# Swaps in a minibinder against a Bacillota HIT-like protein

The target was a HIT-like protein from Bacillota: MDDCIFCKIANKEIPSTKIYEDEYVYAFLDLNPQAKHHALIIPKQHSLSDINDIDEDNCEIIGRMFYAAKKVSDILGISKSGVRIINNTGKDAHQTVRHIHIHVLGGQDMAERLI

The starting minibinder: GVKLKLEIYQIEDDGDGTWIFVYYLLIEVNNKTLYGPGELFLKEKPSAEVVSKRIIKMVEKNKEKFKENLEKIKKGIKEFLEEYFLNQ

Predicted starting complex, target first:
């Protein structure tokens, strides 16, 4: 999609602060972090909008995204202290960009309640 | 000097009076930078005034980085959004 902000970031059309990258995924910093460390991880290809697009034929990319979350956590120095990983799908979760992504949060106490 | 780039990617009525606004912001002052994608959840239809206030509030969290250039950055954001919404 030519007007997808995450596609442009993954294709290096617009600058971002890269944390990690491999053949499948790109990880970068959020502009307005919600925790001391807040990264976003996206597939480089725009094949899935949200978790409702996952099926048994395309789910491998989700594993690649979580492997990247491990790498990002190590790079940010939050593997030992704790990491929260979030996907927001749909209106109730306030999903904005329709290019599947996960948030990696850490570096501070993040209240025990999930909401 | 000061380099400011603001691009708008999504303006979407999410229902219930809530609007989604997705943007990209790049601010560069000498060797100091703030850039990346941003998003706003607004309780009214986006306008230059409403969006400017919210983006400027976020930029003000970085005022020590920009110091004397902060007012120039805020003016640039306001002017860009005023022009953008005038042409919509």
């Amino acid at each position: 999609m030519d007007d997808c902000i995450f596609c442009k970031i993954a294709n290096k059309e617009i600058p971002s602060t890269k944390i990690y990258e491999d053949e499948y995924v790109y990880a970068f910093l959020d502009l307005n972090p919600q925790a001391k460390h807040h990264a976003l991880i996206i597939p480089k290809q725009h094949s899935l909008s949200d978790i409702n697009d996952i099926d048994e034929d395309n789910c491998e990319i989700i594993g690649r995204m979580f492997y990247a979350a491990k790498k990002v956590s190590d790079i940010l120095g939050i593997s030992k202290s704790g990491v929260r990983i979030i996907n927001n799908t749909g209106k109730d979760a306030h999903q904005t960009v329709r290019h599947i992504h996960i948030h990696v949060l850490g570096g501070q106490d993040m209240a025990e309640r999930l909401i | 000097g000061v380099k400011l780039k603001l691009e708008i990617y999504q303006i979407e009525d999410d229902g219930d009076g809530t609007w989604i606004f997705v943007y990209y912001l790049l601010i560069e002052v000498n060797n100091k930078t703030l850039y990346g994608p941003g998003e706003l959840f607004l309780k009214e239809k986006p306008s230059a005034e409403v969006v400017s206030k919210r983006i400027i509030k976020m930029v003000e969290k970085n005022k020590e980085k920009f110091k004397e250039n902060l007012e120039k950055i805020k003016k640039g954001i306001k002017e860009f959004l005023e022009e953008y919404f005038l042409n919509q």

All structures and binding effects here were predicted rather than measured, so they may be mistaken.

## Strands 1 and 3 against the target's loops

The first round swapped binder Y35 for leucine, and Y35L was predicted to bind better. On strand 3, tyrosine had rested against target P15, S16 and T17, while leucine kept only P15 and S16. An aliphatic side chain suits a proline ring, but the contacts did not explain the gain. This became the working design.

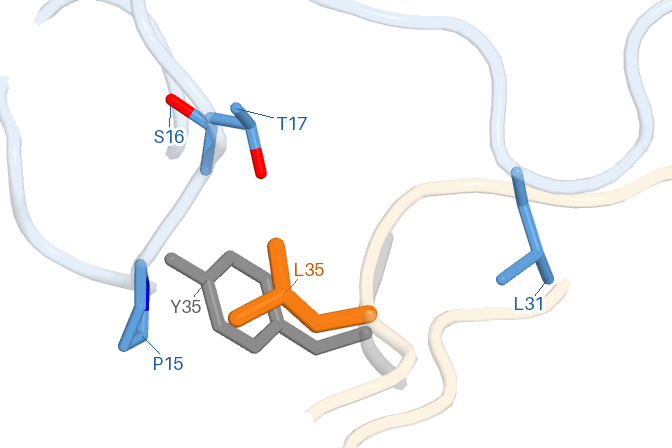
Y35L near target P15, S16, T17 and L31, with the old side chain gray, the new one orange and target residues blue. Dashes in these pictures mark polar contacts in a single prediction; the discussion ignores those that don't recur across predictions.

Next, Q10Y on binder strand 1 was disfavored by the calculation. Glutamine had hydrogen-bonded to the backbone of target T96. Tyrosine bonded to target R98 instead, and binder V22 lost contact with target V97. The new bond apparently did not compensate, and Q10 stayed.

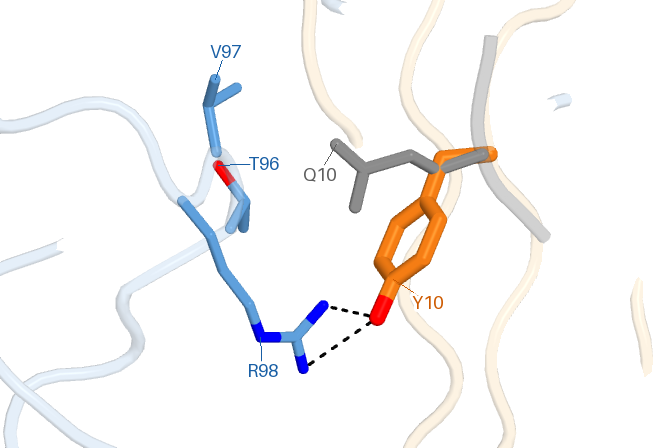
Q10Y beside target T96, V97 and R98.

Predicted affinity rose with E39L on binder strand 3. Glutamate had touched and hydrogen-bonded to target T96, whereas leucine lay against target D30 and bonded to it through its own backbone. Binder D14 and Y23 gained hydrogen bonds to target H94 and N32, respectively, though losses included the salt bridge from binder D16 to target K91. Removing a negative charge near D30 may have helped. The working design now carried Y35L and E39L.

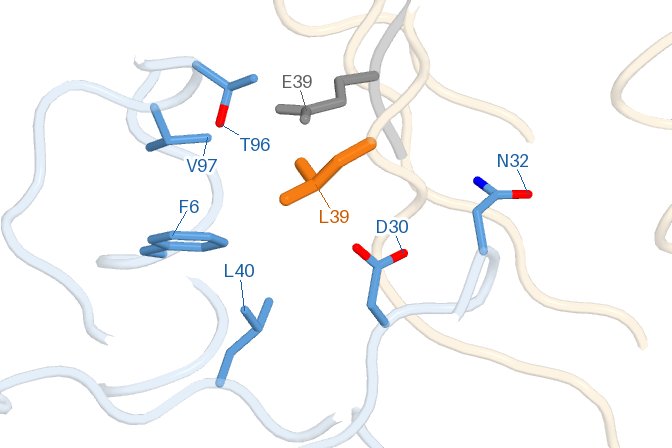
E39L among target F6, D30, N32, L40, T96 and V97.

With D14N on binder strand 1, the modelled interaction got weaker. Aspartate had hydrogen-bonded to target H94 and, through its backbone, to target K91. Asparagine only grazed target R98, and binder Q10 lost its bond to target T96. Since the two side chains are similar in size, the charge probably mattered. D14 was kept.

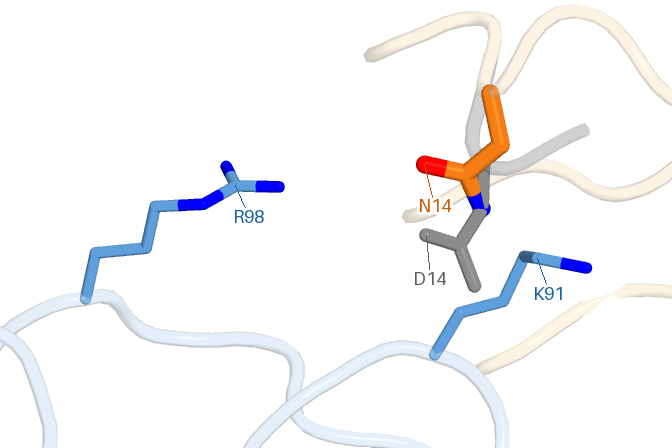
D14N near target K91 and R98, with the old binder laid onto the new pose.

## Strand 3 around target D30 and L31

L39F made the binder less likely to bind, by the model. Phenylalanine reached beyond target D30 to F6, L40 and T96, but lacked leucine's backbone hydrogen bond. Elsewhere, binder D14, V22 and L40 lost packing against target H94, V97 and N32, respectively. The ring may have gained its contacts by unseating its neighbors, and the swap was dropped.

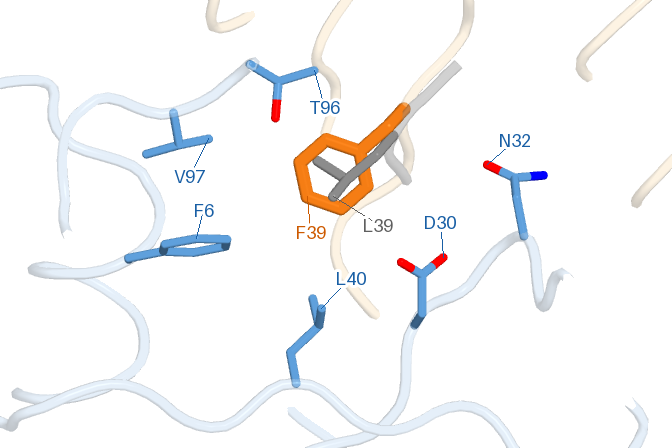
L39F with target F6, D30, N32, L40, T96 and V97.

Predicted affinity fell with the binder swap P37Y. Proline had nestled against target I5, I9 and F28. Tyrosine gave up I9, added target F6, D30 and L40, and kept the backbone pairing with target L31. However, binder L39 lost its hold on D30, suggesting that the extra bulk shifted the strand. Proline stayed.

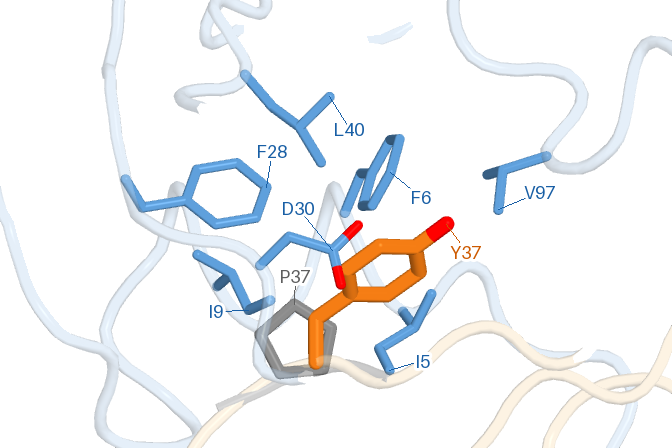
P37Y among target I5, F6, I9, F28, D30 and L40.

The following round tried G36W in the binder, which was predicted to bind far worse. Glycine had only brushed target L31, and with tryptophan no reliable bound arrangement emerged. There may have been no room for a large ring, though there were no new contacts to confirm this. The swap was discarded.

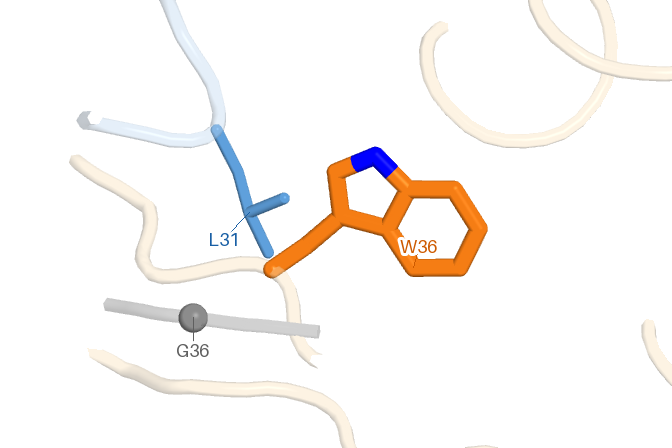
G36W near target L31, with the variant laid onto the earlier design's pose.

## Binder strand 1 and the helix

The calculation strongly disfavored Y9E on binder strand 1. Tyrosine had lain against I5 and K8 on a target helix, while the glutamate variant could not be placed with confidence. Although glutamate can pair with lysine, covering I5 and the hydrocarbon stem of K8 probably mattered more. Y9 remained.

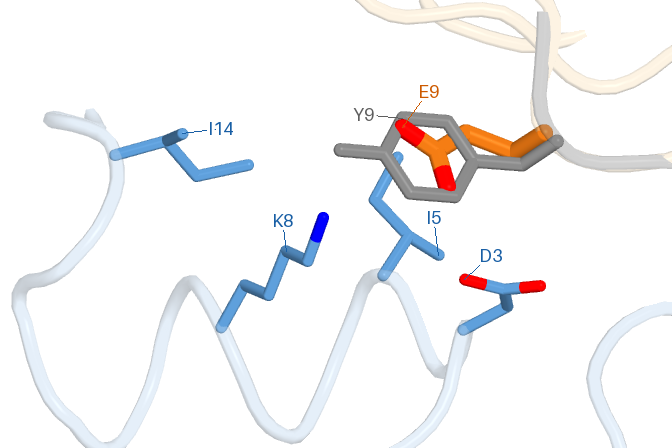
Y9E near target D3, I5, K8 and I14, with the variant laid onto the earlier design's pose.

On the binder's helix, M58Y was predicted to bind worse. Tyrosine kept methionine's contact with target L31 and added target P33, but binder L26 came away from target P15. Flexible methionine may have fitted more easily than a rigid ring, and it was retained.

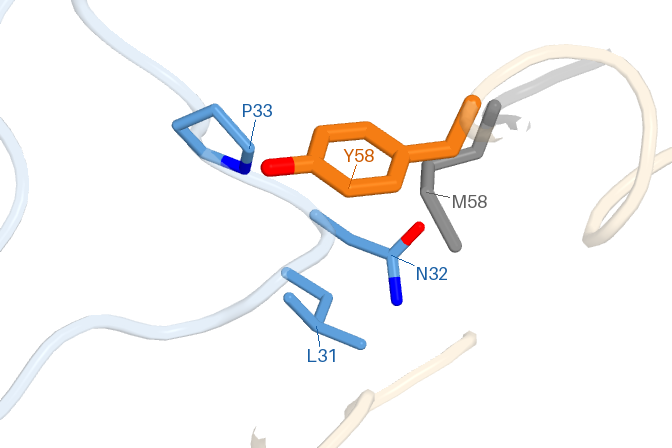
M58Y beside target L31, N32 and P33.

The binder swap D14E left predicted affinity about the same. Glutamate reproduced aspartate's backbone bond to target K91, along with its hydrogen bond and packing with target H94. Taken with D14N, this suggested that a carboxylate counted for more than side-chain length. The working design kept aspartate.

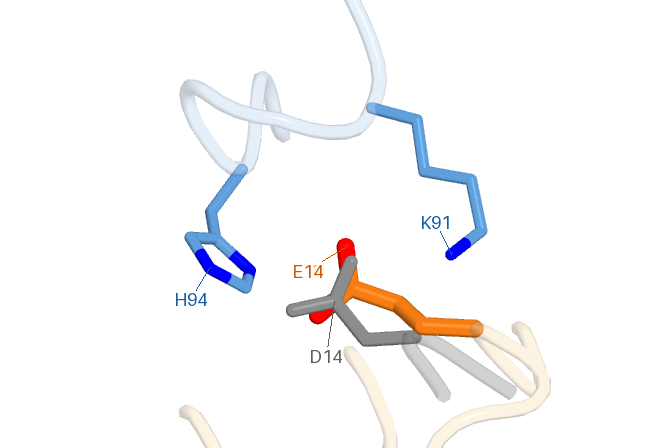
D14E with target K91 and H94.

## The target loop around P15

The modelled interaction weakened with L35G in the binder. Glycine formed backbone hydrogen bonds with target T17 but gave up leucine's packing against target P15 and S16, and binder L39 lost target D30. The new bonds seemed a poor substitute for a side chain covering the loop, and glycine may also have loosened the strand. Leucine stayed.

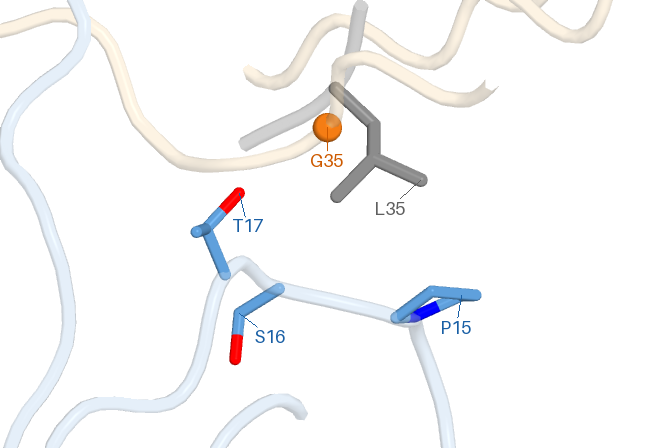
L35G beside target P15, S16 and T17.

Y24L, on binder strand 2, sent predicted affinity sharply down. Tyrosine had covered target I14 and P15 and hydrogen-bonded to the P15 backbone. Leucine, which is shorter and has no side-chain donor, touched only I14. Other losses included the salt bridge from binder E12 to target R98, so Y24 probably helped seat the wider interface. It was kept.

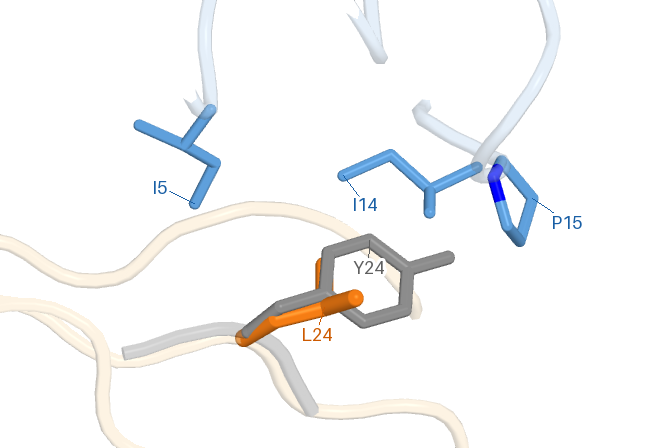
Y24L near target I5, I14 and P15.

Restoring the binder's original tyrosine with L35Y made no clear difference to predicted binding. Both residues lay against target P15 and S16. Leucine's advantage from the first round was thus not evident with E39L present, and either side chain appeared able to cover this spot. L35 was carried on.

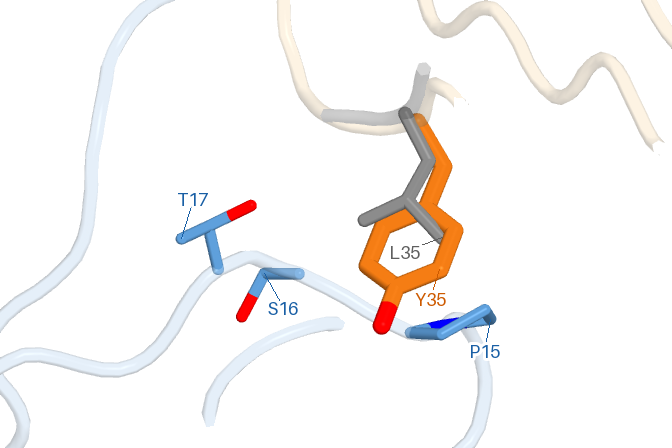
L35Y with target P15, S16 and T17.

The binder with Y24W was about as likely to bind as the working design, by the model. Tryptophan preserved the contacts with target I14 and P15 and the hydrogen bond to the P15 backbone. Set against Y24L, this pointed to a need for a large ring bearing a donor, though the two features were not tested separately. Tyrosine stayed.

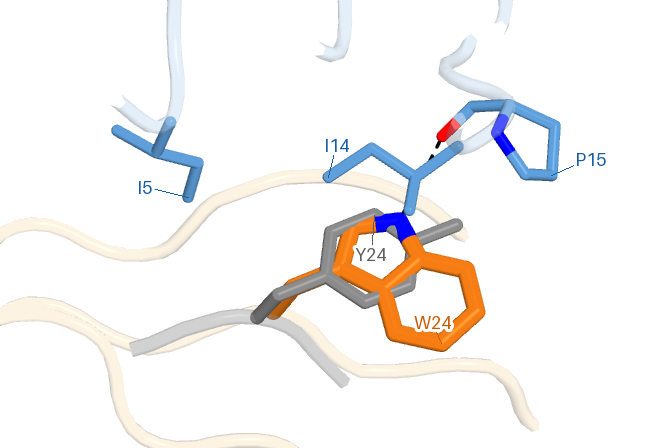
Y24W beside target I5, I14 and P15.

## The target's first helix and the loop around D30

Y9N on binder strand 1 was predicted to bind worse. Asparagine still touched target I5 but no longer covered target K8. Binder E7 gained a salt bridge to K8, while binder L26 and P37 lost target P15 and I5, respectively. A small polar residue apparently could not replace the ring's surface, and the swap was set aside.

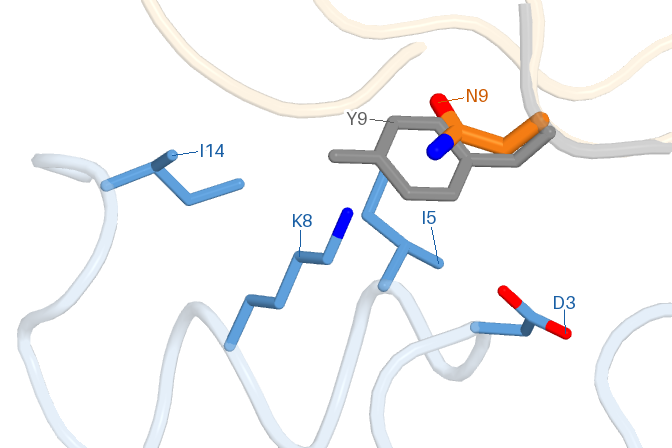
Y9N near target D3, I5, K8 and I14.

Shortening binder L39 to valine, L39V, lowered predicted affinity. Valine touched target T96 instead of D30, and the hydrogen bonds from binder D14 and Y23 to target H94 and N32 disappeared. This resembled the arrangement with the original glutamate, so leucine's benefit probably involved shape as well as loss of charge. L39 was retained.

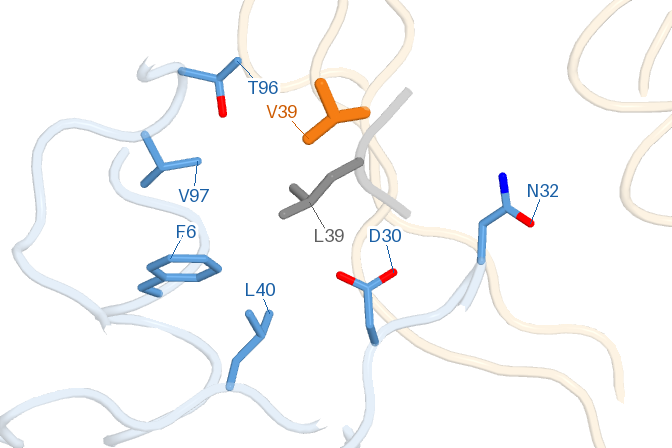
L39V among target F6, D30, N32, L40, T96 and V97.

The calculation neither favored nor disfavored Y9W in the binder. Tryptophan kept target I5 and K8 and extended to target D3 and C4, while binder L26 and P37 lost target P15 and I5. Gains and losses may have cancelled, with either aromatic ring sufficient to cover the helix. The working design was unchanged.

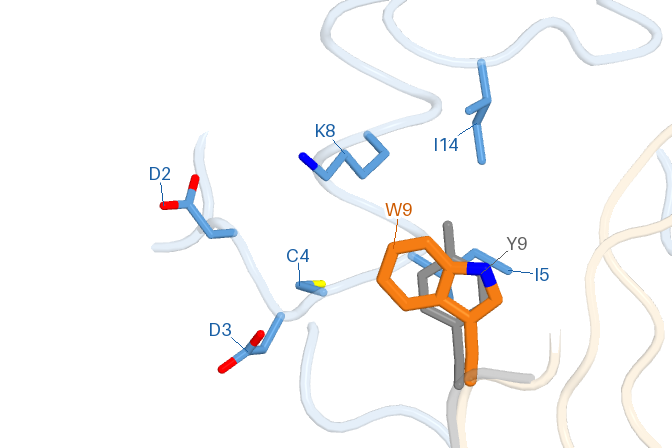
Y9W with target D3, C4, I5, K8 and I14.

## The binder's helix and strand 3

Predicted affinity held roughly steady with K57E on the binder's helix. Neither lysine nor glutamate made lasting contact with the target, which probably explained why reversing the charge mattered so little. The swap was not adopted.

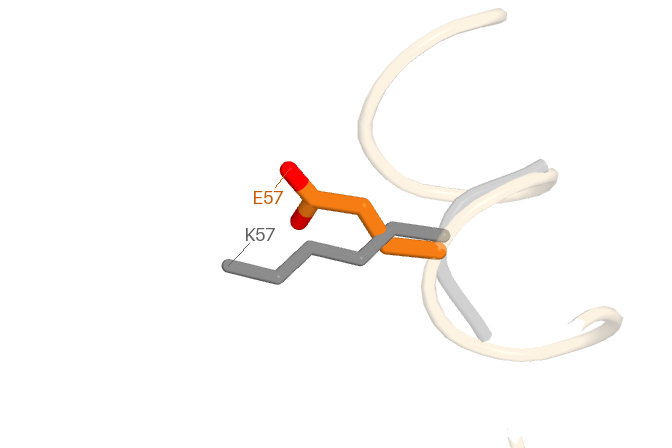
K57E, with no target residue close enough to be drawn.

G36S on strand 3 made the binder far less likely to bind, by the model. Where glycine had lightly touched target L31, serine yielded no dependable complex, and it was rejected. Since a small side chain fared like tryptophan, the site probably required glycine's close approach or its unusual backbone freedom.

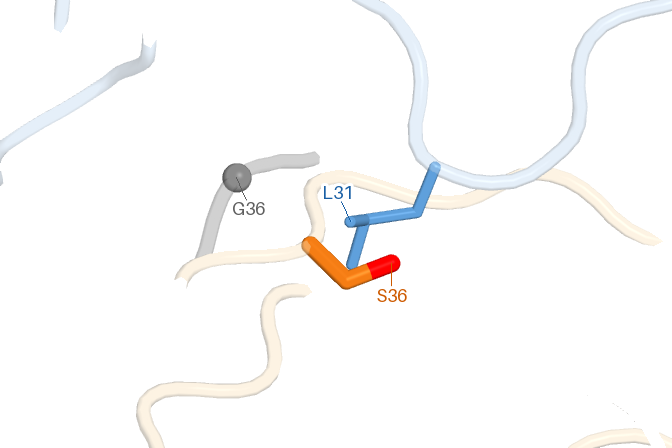
G36S near target L31, with the variant laid onto the earlier design's pose.

## The whole interface

The best design overall carried Y35L and E39L. It was predicted to bind far better than the start, with a confidently modelled interface.

Its sequence: GVKLKLEIYQIEDDGDGTWIFVYYLLIEVNNKTLLGPGLLFLKEKPSAEVVSKRIIKMVEKNKEKFKENLEKIKKGIKEFLEEYFLNQ

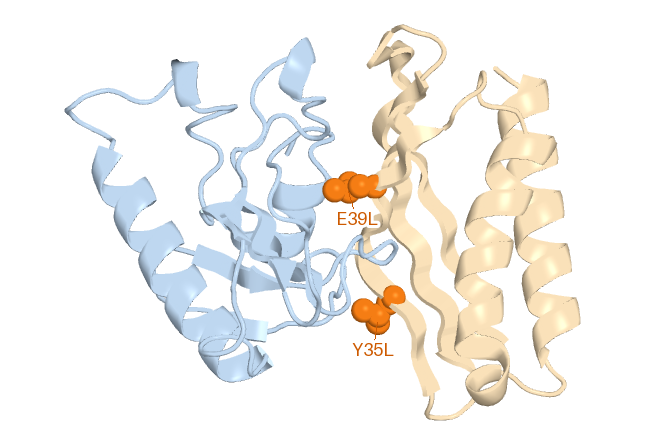
The final complex, with the target pale blue, the binder pale orange and the side chains changed by Y35L and E39L as orange spheres.

Against this target, the predictions favored a binder whose strand 3 fitted closely along target D30 and L31. That meant glycine at binder position 36, proline at 37 against target I5, I9 and F28, and leucine at 39, which outranked glutamate, valine and phenylalanine. They also favored tyrosine or tryptophan at binder position 9, over target I5 and K8, and at 24, over target I14 and P15 with a hydrogen bond to the P15 backbone. Leucine or tyrosine served at binder position 35.

Among the polar contacts, the predictions favored aspartate or glutamate at binder position 14, near target K91 and H94, and glutamine over tyrosine at 10, bonding to the backbone of target T96. The changes to avoid, by the model, were adding a side chain at binder position 36, removing the rings at 9 or 24, neutralizing 14 and stripping 35 to glycine. Aromatic rings at 37, 39 and 58 were also disfavored: each touched more of the target itself, while contacts were lost elsewhere.